How does a small protein grip a helical surface where leucines, isoleucines, alanines and glycines lie among charged side chains? It has to cover the nonpolar patches without stranding charges away from water. The target here is a PhoU domain-containing protein from Rhodococcus.

Target sequence: MDLQEIANEVDKAGDQLIRFGMKLLDEGRRLESIANDIRYERLHPTTLGGTINDVRSLARDAECEIDDAASIIARVPYGDVSYG

Starting binder: MSEFRADVDIFIDAVRQALVFTDDEDLDPSRPEGQDAVVDKFDSLASSGRGADEVFRSMSPDDQADYLRFVGSLVARKLDRIADRLERLA

Computed backbone of the complex, before any changes:
Amino acid sequence: MDLQEIANEVDKAGDQLIRFGMKLLDEGRRLESIANDIRYERLHPTTLGGTINDVRSLARDAECEIDDAASIIARVPYGDVSYG
Amino acid sequence: MSEFRADVDIFIDAVRQALVFTDDEDLDPSRPEGQDAVVDKFDSLASSGRGADEVFRSMSPDDQADYLRFVGSLVARKLDRIADRLERLA
Repeated sequence: MDLQEIANEVDKAGDQLIRFGMKLLDEGRRLESIANDIRYERLHPTTLGGTINDVRSLARDAECEIDDAASIIARVPYGDVSYG
Repeated sequence: MSEFRADVDIFIDAVRQALVFTDDEDLDPSRPEGQDAVVDKFDSLASSGRGADEVFRSMSPDDQADYLRFVGSLVARKLDRIADRLERLA
């Protein structure tokens, strides 16, 4: 496996982490809106099912997508890849 | 430039922002008892600032992978806890 292939894989891992981070931020903003609805007694609990499912799915994604990126990095040979 | 390290910094910052929004009593107003070692550990990493960034950049690839898996485990546990709290409201 040449260094260019390794670099391409590392770039993909970085992109995957960024996309997951953006999903987290989007969900965090939704959760903040829900927290405000609870604080001001505007919450309709019957509407939470979709959010619960999205948060559970994101938890599963955190285990899978981050582990995929970690596995790519663990394959990088010492001294062959600049971390800059 | 290390594009991967910059991507990791952006990712960690996004995780910090997302989890801080939902952390304390906002989804469980009765009490903060649920702040477990996972949340406290994550808050400690978030507050390390520059030191944490320098430590990650100095890690071997194996250590960086271990760190990312640790972060993933923290995020997953926090998200499941949030979902549990929402289910109690539903």

All structures are predicted, and every verdict on binding is computed from them rather than measured. Each step changes the template, the best design so far. Residues belong to the binder unless marked as the target's.

Problem 1. Arg5 in helix 1 rests on target Tyr83. In helix 4, Asp62 grazes target Ala74 and Ser73 has no lasting contact. What does R5L+D62E+S73R do?

Solution. It is predicted to strengthen binding and becomes the template. None of the new side chains holds a contact with the target, so the contacts leave the gain unexplained.

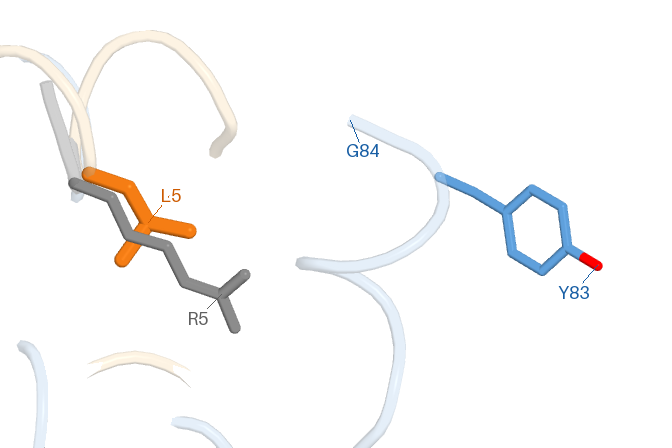
R5L near target Tyr83 and Gly84, with the old side chain gray, the new orange and target residues blue. The close-ups each come from a single predicted structure, whose polar contacts are dashed; the text follows the consensus of the predictions, so the two can differ.

Problem 2. Met1 touches target Gly84, and Glu3 faces the like charge of target Asp11. In helix 4, Ala76 meets target Ala59 and Glu63, while Asp80 pairs with target Arg56 and Arg60. How does M1S+E3R+A76S+D80E fare?

Solution. Predicted affinity increases, and the changes are kept. Arg3 forms salt bridges with target Asp11 and Asp15, Ser76 hydrogen-bonds to the target's Glu63 and Ala59 backbone, and Glu80 still pairs with target Arg56. Turning repulsion into attraction plausibly helps, though no change is isolated.

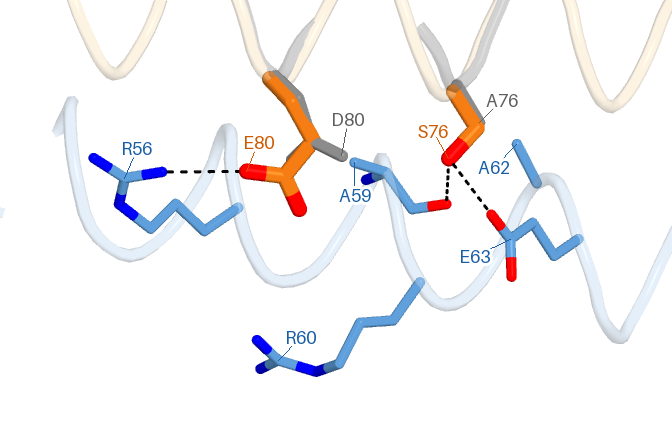
A76S+D80E near target Arg56, Ala59 and Glu63.

Problem 3. Asp7 lies against target Gly14 and Ile18, Ile10 against target Ile18, and Leu89 against target Ile38. What follows from D7Y+I10L+L89Y?

Solution. Predicted affinity decreases sharply. Both tyrosines add contacts, but Arg3 loses target Asp15 and Phe4 loses target Ala13 and Leu17. The start of helix 1 may be nudged out of place.

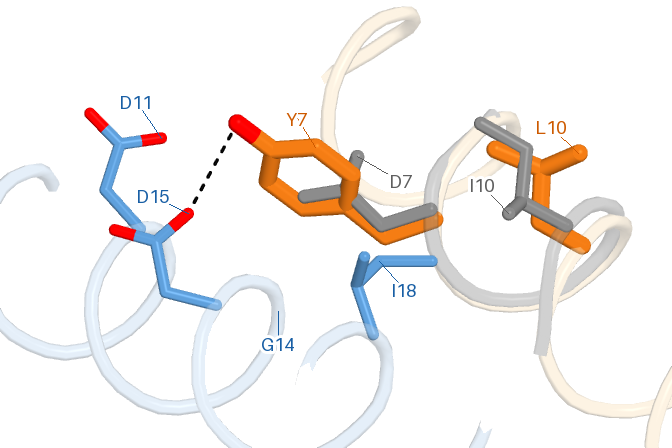
D7Y+I10L near target Gly14, Asp15 and Ile18.

Problem 4. Ser1 brushes target Gly84. In helix 1, Phe4 nestles among target Val10, Ala13, Gly14, Leu17 and Ile73, and Phe21 covers target Gly28. What about S1V+F4K+F21Y?

Solution. This is expected to be a much weaker binder. Lys4 pairs with target Asp11 and Asp15, while Arg3 loses the latter. The new salt bridges probably cannot repay the ring's lost nonpolar packing, though the other changes may contribute.

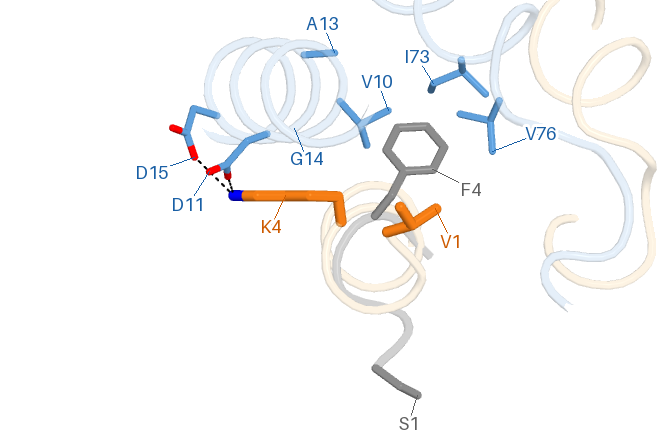
F4K+S1V near target Val10, Asp11 and Asp15.

Problem 5. Ser1 and Phe4 sit as before, Val20 has no regular partner, and Val75 in helix 4 meets target Phe20, Leu24 and Ala62. What does S1M+F4L+V20G+V75T do?

Solution. It is predicted to destabilize the complex severely, leaving no reliable placement. Possible causes include a smaller side chain at 4, a helix-loosening glycine and a hydroxyl in nonpolar surroundings.

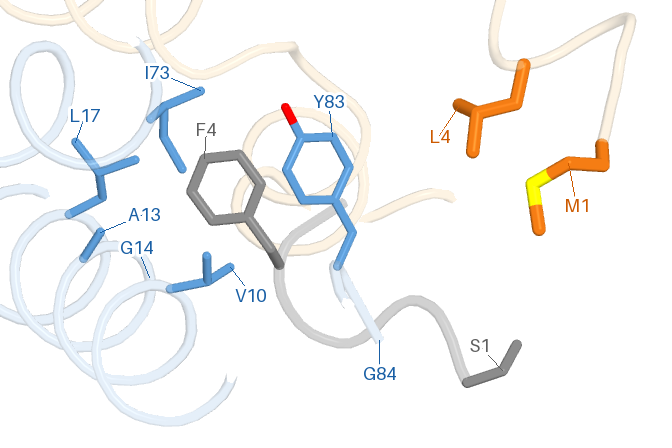
F4L+S1M laid onto the template's pose, near target Val10, Leu17 and Ile73.

Problem 6. Leu79 in helix 4 sits among target Leu24, Val55, Leu58 and Ala59. How does L79R compare?

Solution. It comes out far behind in the prediction, with no dependable bound arrangement. This hydrophobic pocket likely cannot compensate for stripping water from arginine's charge.

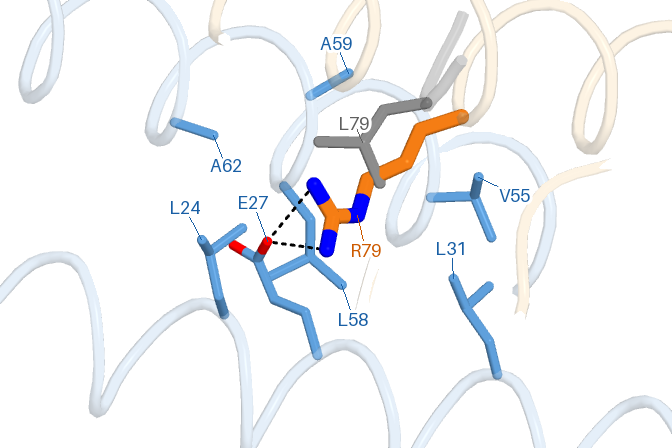
L79R near target Leu24, Val55 and Leu58.

Problem 7. Ala18 in helix 1 touches target Leu24. What happens with A18W?

Solution. The change is predicted to stabilize the complex and joins the template. Trp18 still meets target Leu24, while Phe21 gains target Leu25 and Arg29, and Thr22 gains target Leu31. The large ring may fill spare room and settle the next helical turn.

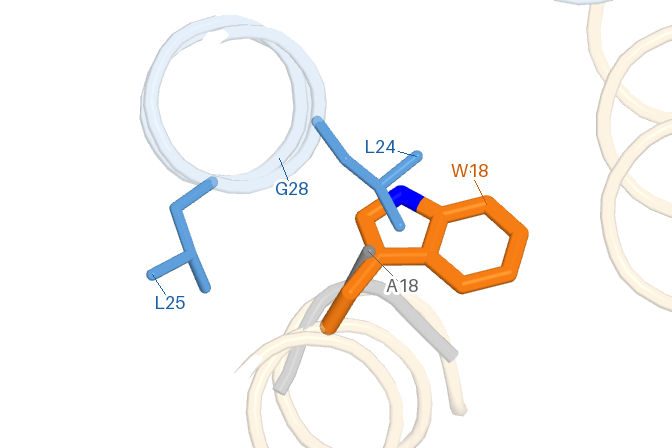
A18W near target Leu24, Leu25 and Gly28.

Problem 8. Ala6 and Leu19 in helix 1 lack steady partners, while Pro61 in helix 4 touches target Ile73. What comes of A6K+L19Y+P61R?

Solution. Predicted affinity is about unchanged, so the template stays. Arg61 reaches the target's Ile73, Val76, Tyr83 and Val81 backbone, but the added contacts bring no evident gain.

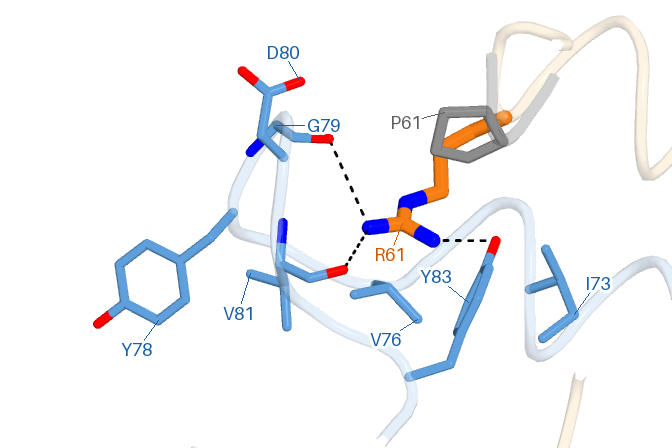
P61R near target Ile73, Val76, Val81 and Tyr83.

Problem 9. Ser2 shares a backbone hydrogen bond with target Tyr83, Val8 grazes target Leu17, and loop residue Leu27 covers target Leu31 and Ala35. Arg69 in helix 4 bonds to target Asp67 and Ser71 and lies over target Ala70. How does S2E+V8N+L27T+R69K fare?

Solution. It is predicted to weaken binding greatly. Lys69 keeps only target Ala70, Glu2 and Thr27 disengage, and Asp24 loses target Arg39. Lysine's more limited hydrogen bonding and the loop's lost packing may both matter.

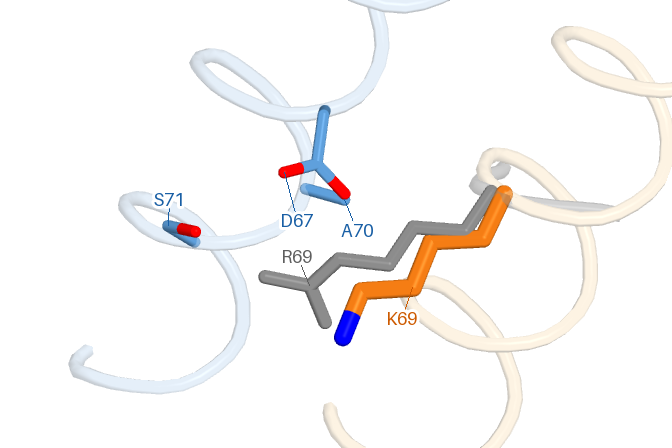
R69K near target Asp67, Ala70 and Ser71.

Problem 10. Arg3 pairs with target Asp11 and Asp15, Phe11 in helix 1 contacts target Leu17, Phe20 and Ile66, and Leu86 in helix 4 meets target Ile52. What about R3I+F11N+L86I?

Solution. Predicted affinity decreases steeply, and the binder's position becomes uncertain. Removing salt bridges while putting an amide into a hydrophobic patch probably costs too much, but the effects cannot be separated.

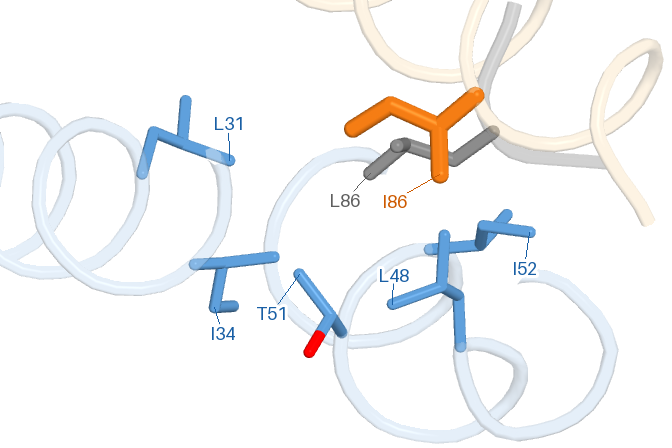
L86I near target Leu48 and Ile52.

Problem 11. Asp7 rests on target Gly14 and Ile18, Phe11 occupies the same patch, and Leu19 has no partner. What does D7G+F11L+L19Y do?

Solution. A far weaker binder is expected. Gly7 only skims the surface, Leu11 retains just target Ile66, and Phe21 loses its packing. Glycine's flexibility may unsettle helix 1.

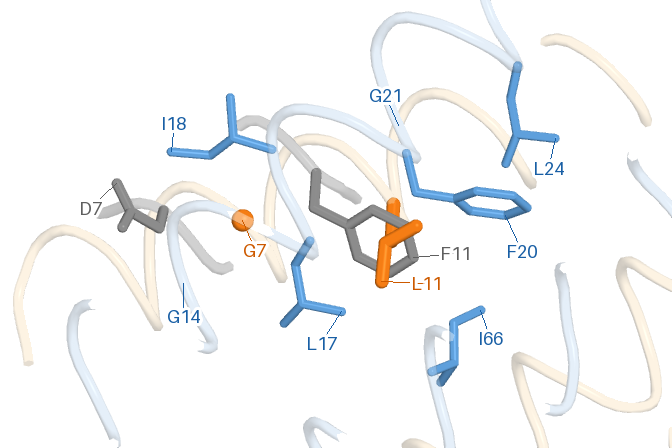
F11L+D7G near target Gly14, Leu17, Phe20 and Ile66.

Problem 12. Pro61 touches target Ile73. What does P61R do alone?

Solution. It comes out level in the prediction and is not kept. Arg61 touches target Val76 instead, suggesting a tolerant position.

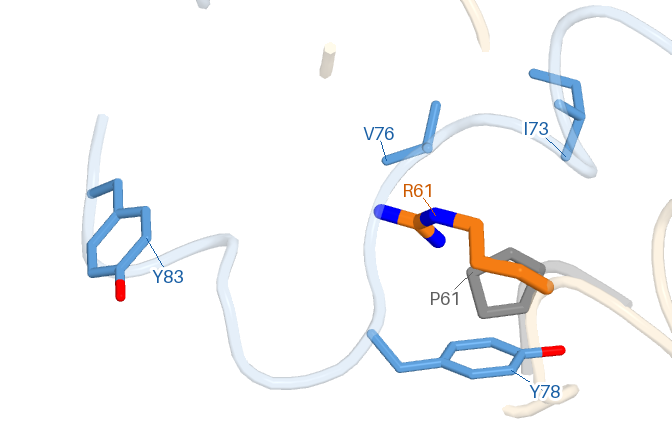
P61R near target Ile73 and Val76.

Problem 13. Leu19 makes no lasting target contact. How does L19Y fare alone?

Solution. Predicted binding hardly moves, and leucine stays. Tyr19 finds no partner either, so it probably did not drive the loss in step 11.

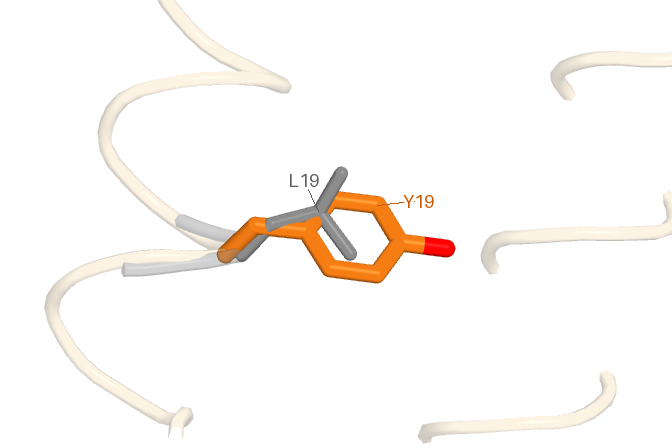
L19Y, with no target residue close enough to draw.

Problem 14. Arg57 in helix 3 lies off the interface. What follows from R57A?

Solution. Predicted affinity holds roughly steady, and the template stands. Ala57 is also out of contact, so this charge seems dispensable.

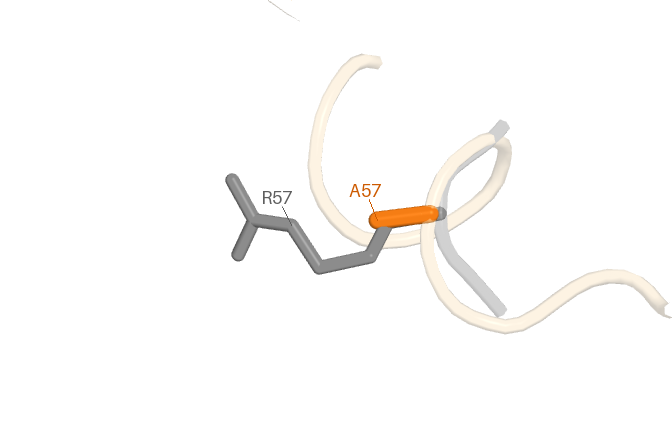
R57A, with no target residue nearby.

Problem 15. Thr22 in helix 1 leans on target Leu31. What happens with T22I?

Solution. It is predicted to weaken binding. Ile22 keeps that contact, but Asp24 loses target Ala35 and Arg39, and Asp26 loses target Ile38. Extra bulk or the missing hydroxyl may shift the adjoining loop.

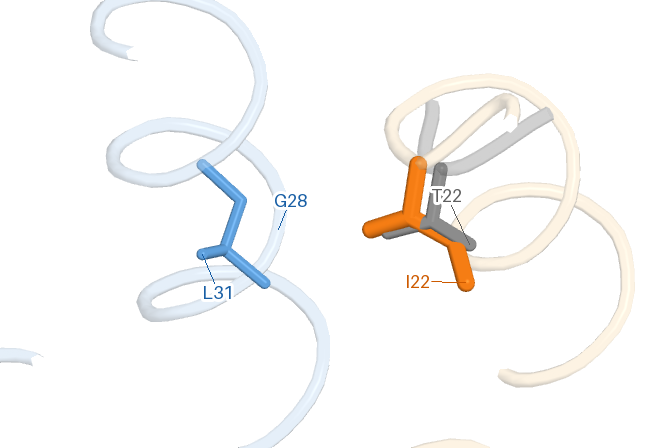
T22I near target Gly28 and Leu31.

Problem 16. Leu5 has no steady partner, Ile10 touches target Ile18, and loop residue Asp26 touches target Ile38. How does L5K+I10V+D26E compare?

Solution. It falls far behind in the prediction. Glu26 gains a salt bridge to target Arg39, but Thr22 and Leu27 leave target Leu31, and Phe11 leaves target Phe20. Lost packing seems to outweigh the new pair.

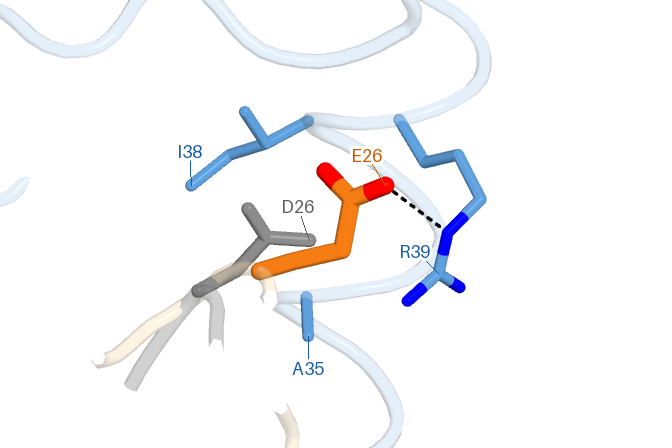
D26E near target Ala35, Ile38 and Arg39.

Problem 17. Phe21 covers target Leu25, Gly28 and Arg29. In helix 4, Ser76 meets target Ala59 and Glu63, and Ala83 meets target Val55 and Arg56. What about F21M+S76L+A83P?

Solution. The set is predicted to destabilize the complex greatly. Those neighbors remain, but Leu76 cannot make serine's hydrogen bond to the target backbone. Proline may also distort helix 4.

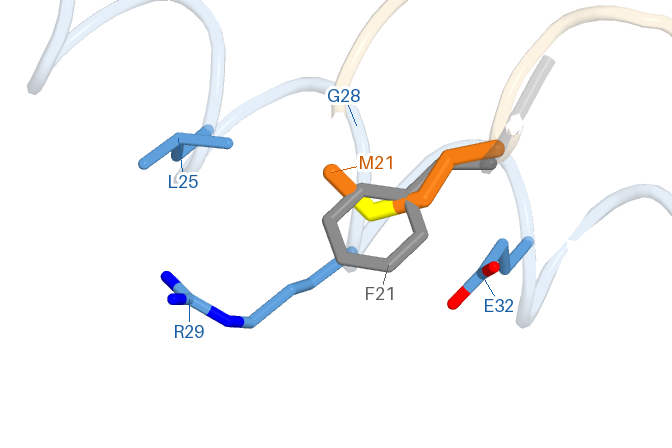
F21M near target Leu25, Gly28, Arg29 and Glu32.

Problem 18. Leu5 and Arg57 lack partners, while Phe11 contacts target Leu17, Phe20 and Ile66. What does L5K+F11L+R57A do?

Solution. Predicted affinity is much the same, and nothing is kept. Leu11 touches only target Leu17 yet apparently suffices. This points toward D7G in step 11, and I10V or D26E in step 16, although changes can interact.

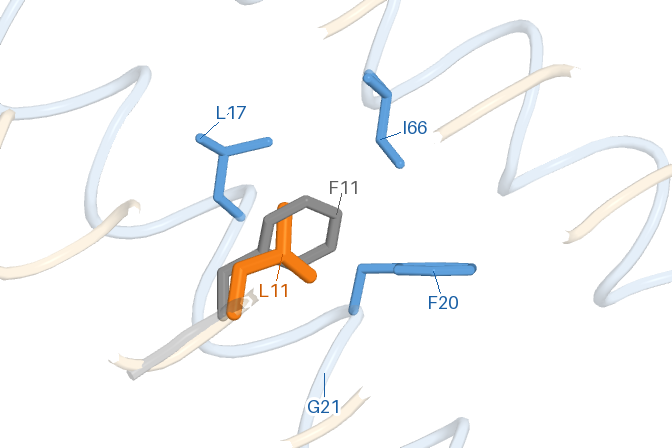
F11L near target Leu17, Phe20 and Ile66.

Problem 19. Arg3 pairs with target Asp11 and Asp15, Asp26 touches target Ile38, and Glu80 meets target Arg56 and Ala59. What comes of R3K+D26I+E80L?

Solution. A comparable binder is expected, so the template remains. Lys3 keeps target Asp15, Ile26 spreads over target Ala35, Ile38 and Arg39, and Leu80 gives up a salt bridge. Gains and losses may cancel.

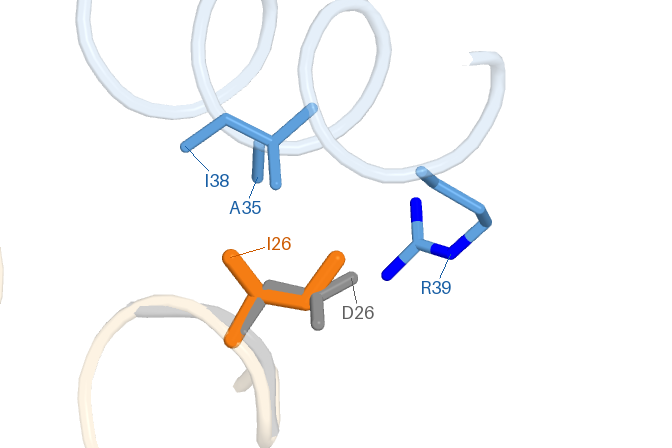
D26I near target Ala35, Ile38 and Arg39.

The best design comes from step 7, carries M1S+E3R+R5L+A18W+D62E+S73R+A76S+D80E, and is predicted to bind far more strongly than the start.

Final binder: SSRFLADVDIFIDAVRQWLVFTDDEDLDPSRPEGQDAVVDKFDSLASSGRGADEVFRSMSPEDQADYLRFVGRLVSRKLERIADRLERLA

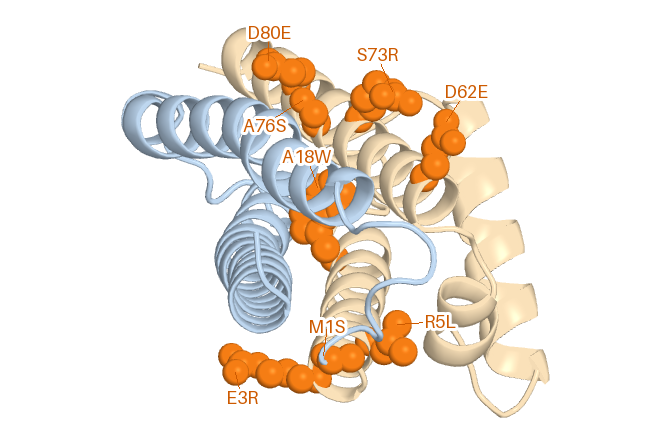
The final complex, with the target pale blue, the binder pale orange and changed side chains as orange spheres.

The predictions favor a nonpolar face built from helices 1 and 4. Phe4, Phe11, Trp18, Val75 and Leu79 cover the surface around target Leu17, Phe20, Leu24 and Leu58. Single changes support a large aromatic at 18, leucine over arginine at 79, and threonine over isoleucine at 22. Grouped changes suggest keeping phenylalanine at 4 and a hydrophobic residue at 11.

Around this core, the favored designs place a positive charge at 3 near target Asp11 and Asp15, arginine at 69 against target Asp67, and a small hydrogen-bond donor at 76. Positions 19, 57 and 61 tolerate the replacements tried. The predictions argue against burying charge and, less directly, against putting glycine or proline within the contact helices or disturbing the loop beside target Leu31 and Arg39, even for a new salt bridge.